Scientist: The target is Protease I from Sphingomonadaceae: MQTKVLIMASSGFEQDELFVPLERLRAAGCEVKLAAPSRDPIRATVLDDPGRWITPDLSIAEADAAEWDALLLPGGLINPDHLRTDAAAVALVRAFLKGDKAVGAICHGPWLLIEADGVRGRQVTGWRSIRTDLRNAGGMFSDGPVVRDGKLVTAVGPQDSAAFADALLAAAKESLTFPA

The starting nanobody is: QVQLQESGGGLVQAGGSLRLSCTTSGFFSEDDFDSWFRQAPGEEREFVGEIIWKKGIARYADSVKGRFTISRDNAKNTFYLQMNSLKTEDTAVYYCARDPGTRGFILLYDGDVPWGQGTQVTVSS

Modelled complex:
């Protein structure tokens, strides 16, 4: 059965934190699609420089967590800062967490986990500037580069994107167990 | 508030040429990134090309590379899309967009990229 991974992002995502996992997961045989606030193109950043454009496959409002095995949350600065104030985006994160789906967040992407109250009691990492944010939300901050706590995977930055994608896929495959 | 207005669309035969204009109400800045997008009936809006003025770098979608060129006229507050060797697949509504760079990119954060009104290009066989 093909693993289905949803990436959620807005403009201002860190380029490698979306494109490296996208390409790597597809090469591993996954179905990978992108949800964004609308179906209009979104733009990457490379740090604070403009990056590539990508057209989403669906809007966040159209996404149904039940259809997916994993949610992948790239960082950047603008992207997660915007999405953490978007009620539909935060609701989608909560739906994946409640559904016991694999959830991954990299760099500043864990800001979305904080808004969803998804880090309390969990081993997590992220970009070093959000360490205190994660701790204040009840998370147990660990140095990276990739930290896995069950089906929750977090990672530090764009240099870790390949390892991050691999860990999320492993977590998603473990989520395919059938109930007794 | 910068306003964008596309013009120059129309009906053209395959193999022909057309030049679209995007007139802006604001002043040019070297920090601006000026872009063209298009949307065919029943399809999503897709990237066509952009120019990063400060760096002098232009990028184009593979489907139009070598056929389309972006330029500007600062005196007229206008940038252009020159479309050559047009194909029926180029039929779409064309939109211009301006990204005011890293600092202005943050200012666009709460909404979509500020699109123009669009101009229809129809390429007949």
């Amino acid at each position: 059965m093909q693993t289905k991974v949803l990436i959620m992002a807005s403009s201002g995502f860190e380029q490698d934190e979306l494109f490296v996992p996208l390409e790597r997961l597809r090469a591993a045989g996954c179905e990978v699609k992108l949800a964004a606030p609308s179906r209009d193109p979104i733009r990457a950043t490379v740090l604070d420089d403009p990056g590539r454009w990508i057209t989403p496959d669906l809007s966040i409002a159209e996404a149904d967590a039940a259809e997916w095995d994993a949610l992948l949350l790239p960082g950047g600065l603008i992207n997660p800062d915007h999405l953490r104030t978007d009620a539909a985006a935060v609701a989608l994160v909560r739906a994946f967490l409640k559904g016991d789906k694999a959830v991954g967040a990299i760099c500043h992407g864990p800001w979305l986990l904080i808004e969803a109250d998804g880090v309390r009691g969990r081993q997590v990492t992220g970009w070093r500037s959000i360490r205190t944010d994660l701790r204040n939300a009840g998370g147990m901050f660990s140095d990276g580069p990739v930290v896995r706590d069950g089906k929750l995977v977090t990672a530090v930055g764009p240099q870790d994107s390949a390892a991050f994608a691999d860990a999320l896929l492993a977590a998603a495959k473990e989520s395919l167990t059938f109930p007794a | 508030q910068v306003q964008l207005q596309e013009s120059g669309g129309g009906l053209v035969q395959a193999g022909g040429s057309l030049r679209l204009s995007c007139t802006t109400s604001g002043f040019f800045s070297e920090d601006d990134f000026d872009s063209w997008f298009r949307q065919a009936p029943g399809e999503e809006r897709e990237f066509v090309g952009e120019i990063i003025w400060k760096k002098g770098i232009a990028r184009y979608a593979d489907s139009v590379k070598g056929r389309f060129t972006i330029s500007r006229d600062n005196a007229k507050n206008t940038f252009y899309l020159q479309m050559n060797s047009l194909k029926t697949e180029d039929t779409a509504v064309y939109y211009c967009a301006r990204d005011p760079g890293t600092r202005g990119f943050i200012l666009l954060y709460d909404g979509d990229v500020p699109w123009g009104q669009g101009t229809q290009v129809t390429v007949s066989s």

The structures are computed, so every effect on binding is a prediction, not a measurement.

With each chain numbered sequentially, what do the binder mutations F33->Y, R59->K, D99->P and F105->N do?

Colleague: They are predicted to be strongly deleterious. In the starting baseline, F33 in CDR1 rests on target P50, R59 in CDR2 hydrogen-bonds to target G51's backbone, and F105 in CDR3 meets target I78. D99 has no steady partner. Asparagine may suit the nonpolar I78 poorly, but the candidate has no reliable pose to show it.

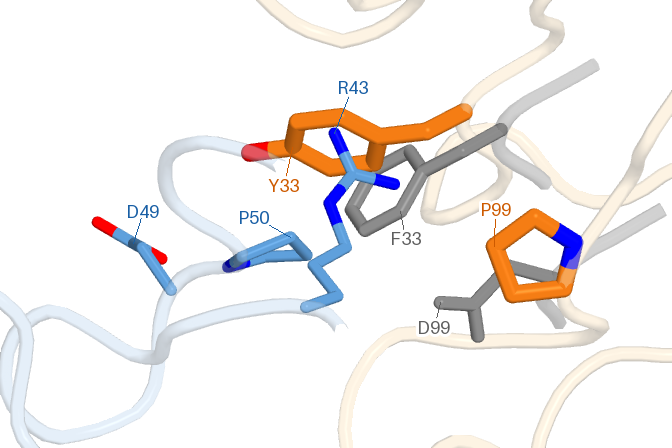
F33->Y and D99->P near target R43, D49 and P50, with old side chains gray, new ones orange and target residues blue. Here and below, any dashes link polar atoms that lie close in one sampled model; the text counts only contacts that most of the models share.

Scientist: What about R59->K with F105->I?

Colleague: That candidate is predicted to bind worse. Lysine keeps the charge and isoleucine stays hydrophobic, so shape may matter at target G51 or I78. The binder's placement is too uncertain to say which.

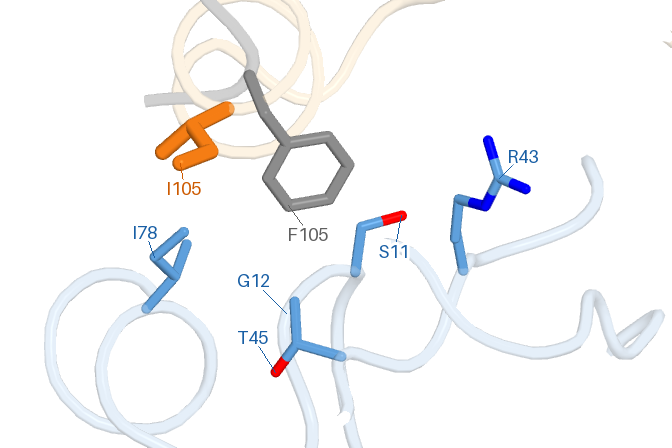
F105->I with target G12, R43, T45 and I78.

Scientist: And Y109->K with D112->L, both in CDR3?

Colleague: The modelled interface deteriorates sharply. Y109 lies against target I78, D81 and H82 and hydrogen-bonds to D81's backbone, while D112 has no consistent contact. Losing the ring is a plausible cost, though the new contacts cannot be assigned.

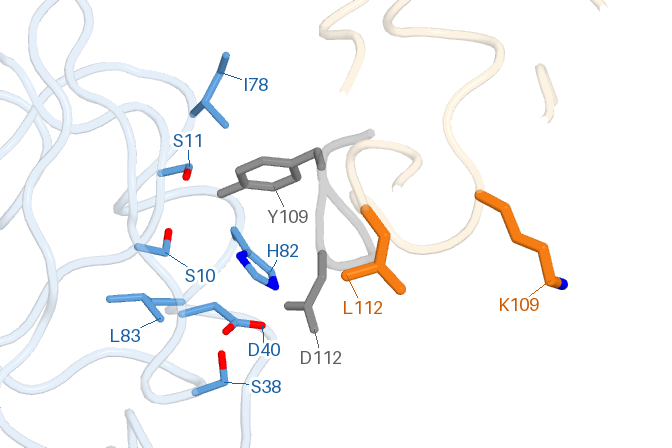
Y109->K and D112->L laid onto the baseline pose, with target D40, I78 and H82.

Scientist: How do E50->S and Y109->D fare?

Colleague: The modelled interaction gets much weaker. E50 in CDR2 forms a salt bridge with target R43 and a hydrogen bond with target W53. Serine cannot keep that bridge, and aspartate at 109 might repel target D81. Without a dependable pose, either cause is an inference.

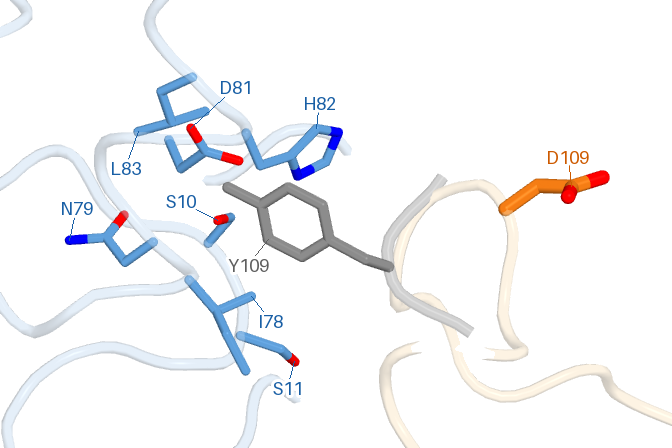
Y109->D laid onto the baseline pose, with target I78, D81 and H82.

Scientist: And E50->F with Y109->L?

Colleague: This pair is predicted to bind far more weakly. Phenylalanine offers no charge to target R43, and leucine lacks tyrosine's ring and hydroxyl. No clear binding arrangement emerges, suggesting that these hydrophobic replacements do not make up the loss.

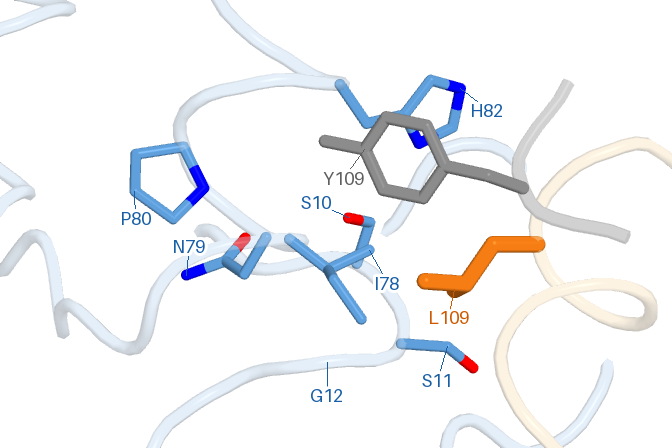
Y109->L with target S11, I78 and H82.

Scientist: What happens with Y109->A and D112->H?

Colleague: The predicted effect is strongly deleterious. Alanine removes most of the side chain that covers target I78, D81 and H82. Histidine at 112 apparently does not compensate, although its position is unresolved.

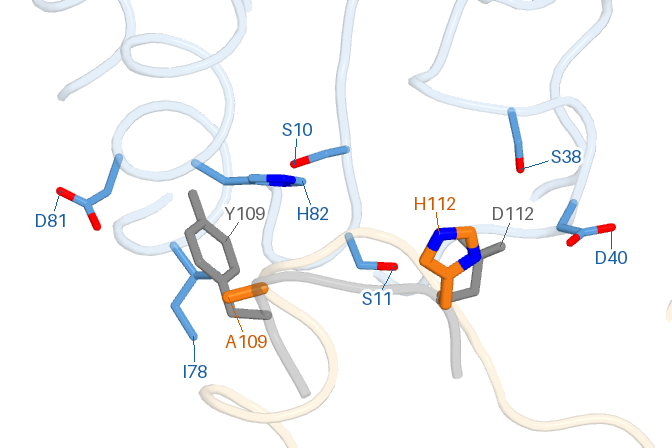
Y109->A and D112->H with target D40, I78, D81 and H82.

Scientist: How about F33->Y with D99->N?

Colleague: The candidate is predicted to bind worse. It adds a hydroxyl to the ring on target P50 and removes a CDR3 charge that has no steady target partner. The pose is uncertain, so contacts cannot explain the decline.

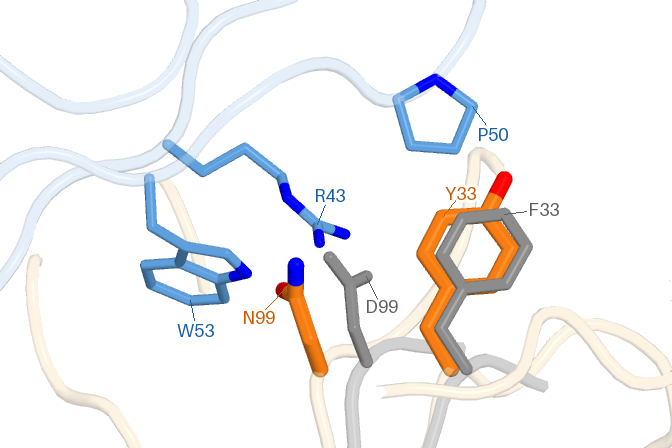
F33->Y and D99->N with target R43, P50 and W53.

Scientist: What comes of E50->I, R59->Y, F105->H and Y109->R together?

Colleague: The modelled interface deteriorates greatly. Replacing R59 removes a positive charge near target R43, but replacing E50 removes that arginine's salt-bridge partner. Both rings touching target I78 also change. No trustworthy pose remains, and no single mutation can be blamed.

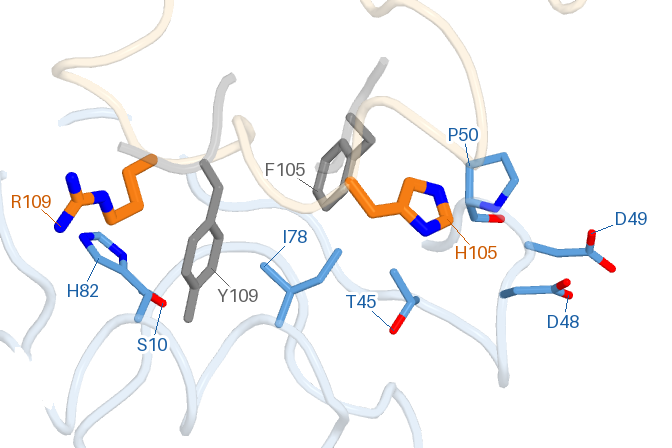
Y109->R and F105->H laid onto the baseline pose, with target T45, D48, I78 and H82.

Scientist: And D99->L with I106->G in CDR3?

Colleague: The modelled interface improves, and this becomes the baseline. Where aspartate has no steady contact, L99 packs against target W53, and binder F33 gains contact with target R43. Leucine plausibly suits the broad indole ring. Position 106 has no regular partner before or after, but glycine may help the loop adjust, so the credit cannot be divided.

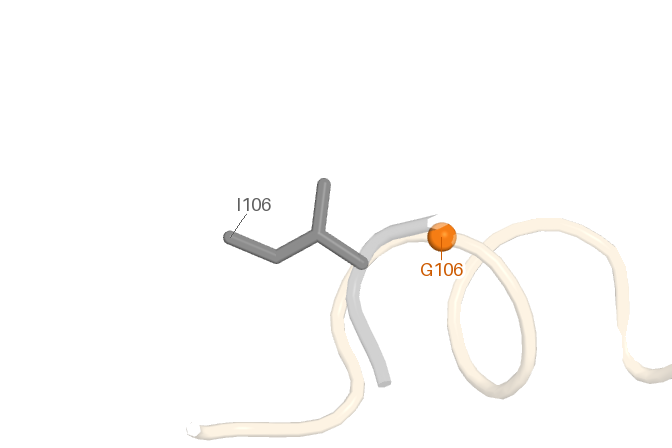
I106->G with the old binder laid onto the new pose and no target residue close enough to draw.

Scientist: From there, what do I52->K, T102->K, Y109->K and D110->F do?

Colleague: The candidate is predicted to bind more tightly, and all four carry forward. The pose shifts, and two previously unengaged CDR3 positions join in: K102 forms salt bridges with target D48 and D49, and F110 lies against target D40, P41 and W53. Binder F105 also reaches target G12, R43 and T45.

In exchange, position 52 leaves target P50, and 109 leaves target D81 and H82. Binder R45 and K55 lose salt bridges to target D40 and D49 respectively, and binder W115 loses its hydrogen bond to D40. Y109 is therefore replaceable in this setting, perhaps because the loop gains other anchors.

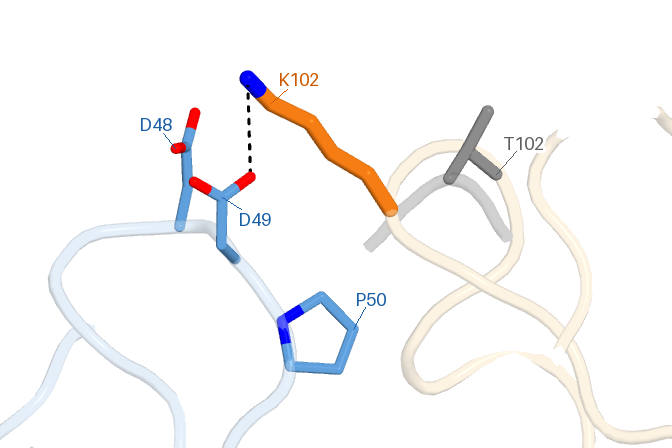
T102->K with target D48, D49 and P50.

Scientist: What about K55->D, L107->G and D112->L?

Colleague: They are predicted to be beneficial, giving a new baseline. Their own contacts explain little: none has a steady partner beforehand, and afterwards G107 merely grazes target I78. The effect may come through another shift in pose. Binder R45 regains its bridge to target D40 and meets P41, and binder R103 settles against target D48. Meanwhile K102 loses its bridge to target D48, and F105 leaves target G12 and R43.

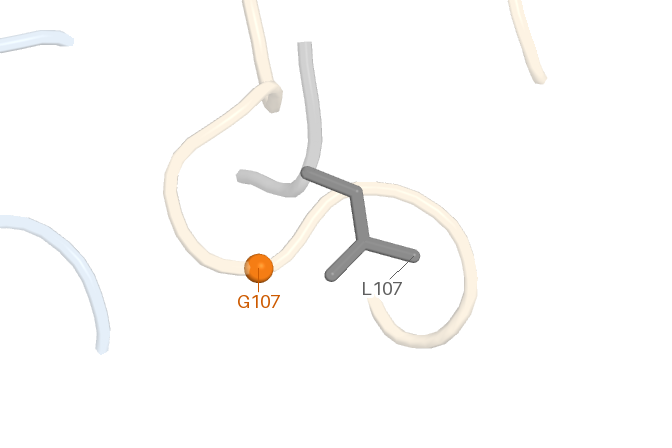
L107->G with the old binder laid onto the new pose and no target residue near enough to show.

Scientist: How do L99->S, L108->V, F110->P and G111->S fare?

Colleague: The modelled interaction gets much weaker. In this baseline, F110 spans target S11, G12, R43, T45, P50 and I78, whereas proline reaches only S11 and H82. Shortening L108 loses its contact with target H82, and S111 loses glycine's faint contacts, although S99 still touches target W53. Binder R103 also lets go of target D48 and I78. Gains elsewhere, including F105 on target R43, apparently cannot offset these losses.

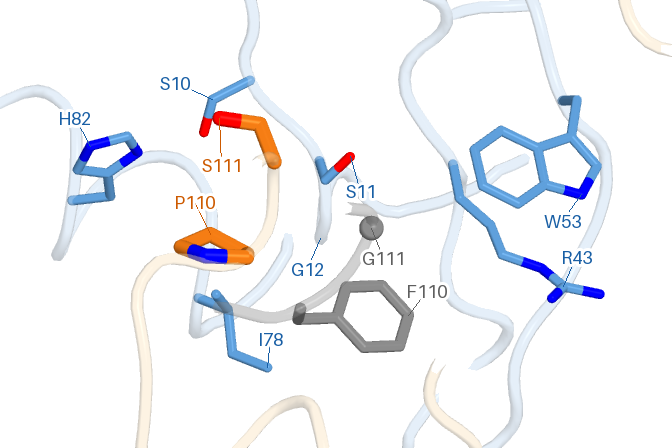
F110->P and G111->S with target S11, R43, W53, I78 and H82.

Scientist: And L99->Y with G101->M?

Colleague: That candidate is predicted to bind far worse. L99 sits against target W53, and G101 just brushes target P50. Both replacements are larger and may crowd the interface or distort CDR3, but there is no reliable pose to confirm this.

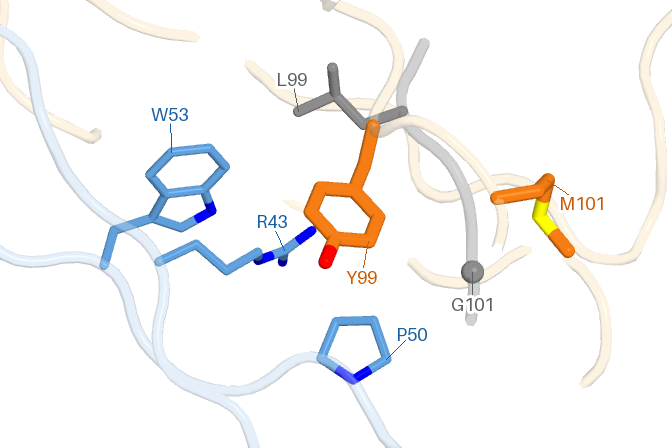
L99->Y and G101->M laid onto the baseline pose, with target R43, P50 and W53.

Scientist: What about W53->L in the binder's own CDR2, with K102->P, R103->K and F110->P?

Colleague: The modelled interface deteriorates severely. R103 lies along target T45, D48, L77 and I78 and forms a salt bridge with D48. In the shifted pose, lysine holds none of these despite its equal charge. P110 trades phenylalanine's broad contacts for target P37 and H82. P102 gains packing on target T45 and P50, while binder position 53 stays unengaged. The losses at 103 and 110 seem the likeliest causes.

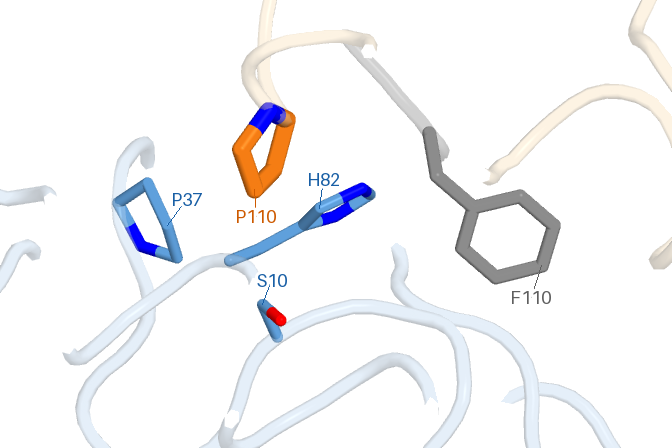
F110->P with the old binder laid onto the new pose, showing target S10, P37 and H82.

Scientist: What do G107->W and G111->S do?

Colleague: They are predicted to be strongly deleterious. W107 gains packing on target I78 and H82, but binder L108 loses H82, and F110 loses target T45 and P50. S111 gives up glycine's light touch on target S11, P41, R43 and W53. Either glycine may provide space or a backbone shape that its neighbours need.

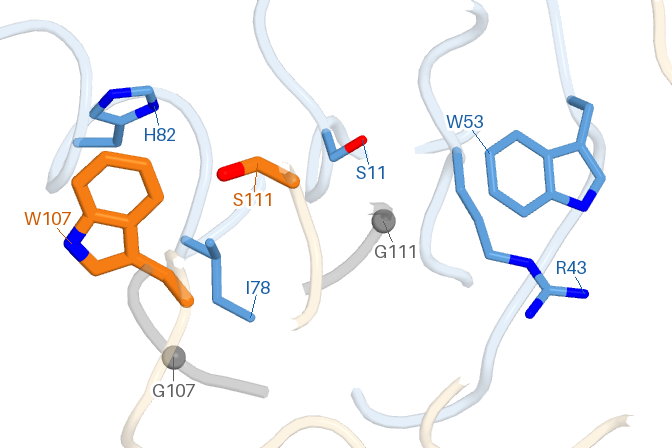
G107->W and G111->S with target S11, R43, W53, I78 and H82.

Scientist: And F33->Y, E50->Q, R103->Y and F110->S?

Colleague: This candidate is predicted to bind far more weakly. It removes the charges that pair with target R43 and D48, strips away F110's ring, and alters F33, which rests on target R43 and P50. Any of these could contribute, and the new placement is uncertain.

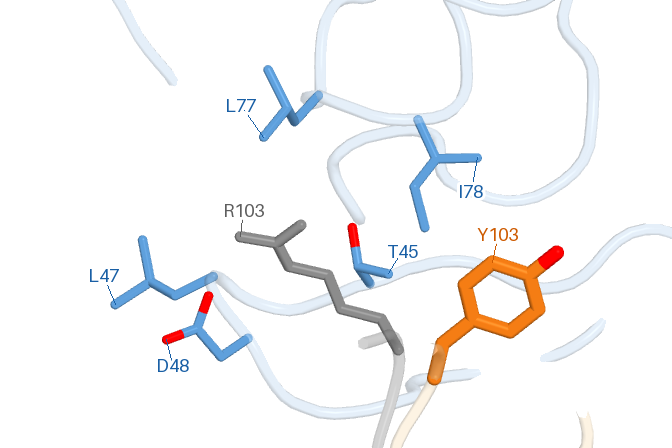
R103->Y laid onto the baseline pose, with target T45, D48, L77 and I78.

Scientist: Which design is best overall?

Colleague: The baseline carrying I52->K, K55->D, D99->L, T102->K, I106->G, L107->G, Y109->K, D110->F and D112->L is predicted to bind far better than the start, with a confidently modelled interface. Its sequence is: QVQLQESGGGLVQAGGSLRLSCTTSGFFSEDDFDSWFRQAPGEEREFVGEIKWKDGIARYADSVKGRFTISRDNAKNTFYLQMNSLKTEDTAVYYCARLPGKRGFGGLKFGLVPWGQGTQVTVSS

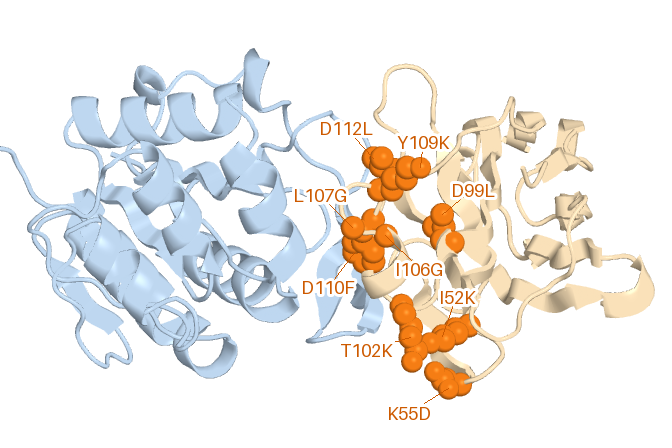
The final complex, with the target pale blue, the binder pale orange and side chains that differ from the start as orange spheres.

Scientist: What does this target want from a binder?

Colleague: The predictions favor hydrophobic cover around target P41 and W53, supplied by framework F37, F47 and W115 and by CDR3 L99 and V113. They also favor complementary charges: binder E44 with target R39, R45 with target D40, E50 with target R43, and R103 with target D48. Aromatic rings at binder 33 and 110 suit target R43 and P50, with F110 extending to I78, and leucine at 108 suits target H82.

They disfavor combinations that remove E50's charge, replace R103 or F110, swap L99 for serine or tyrosine, or enlarge the glycines at 101, 107 and 111. Losing Y109 is tolerated only where CDR3 gains other anchors. Every candidate changes several residues, so each preference is an inference about a side chain in its surroundings.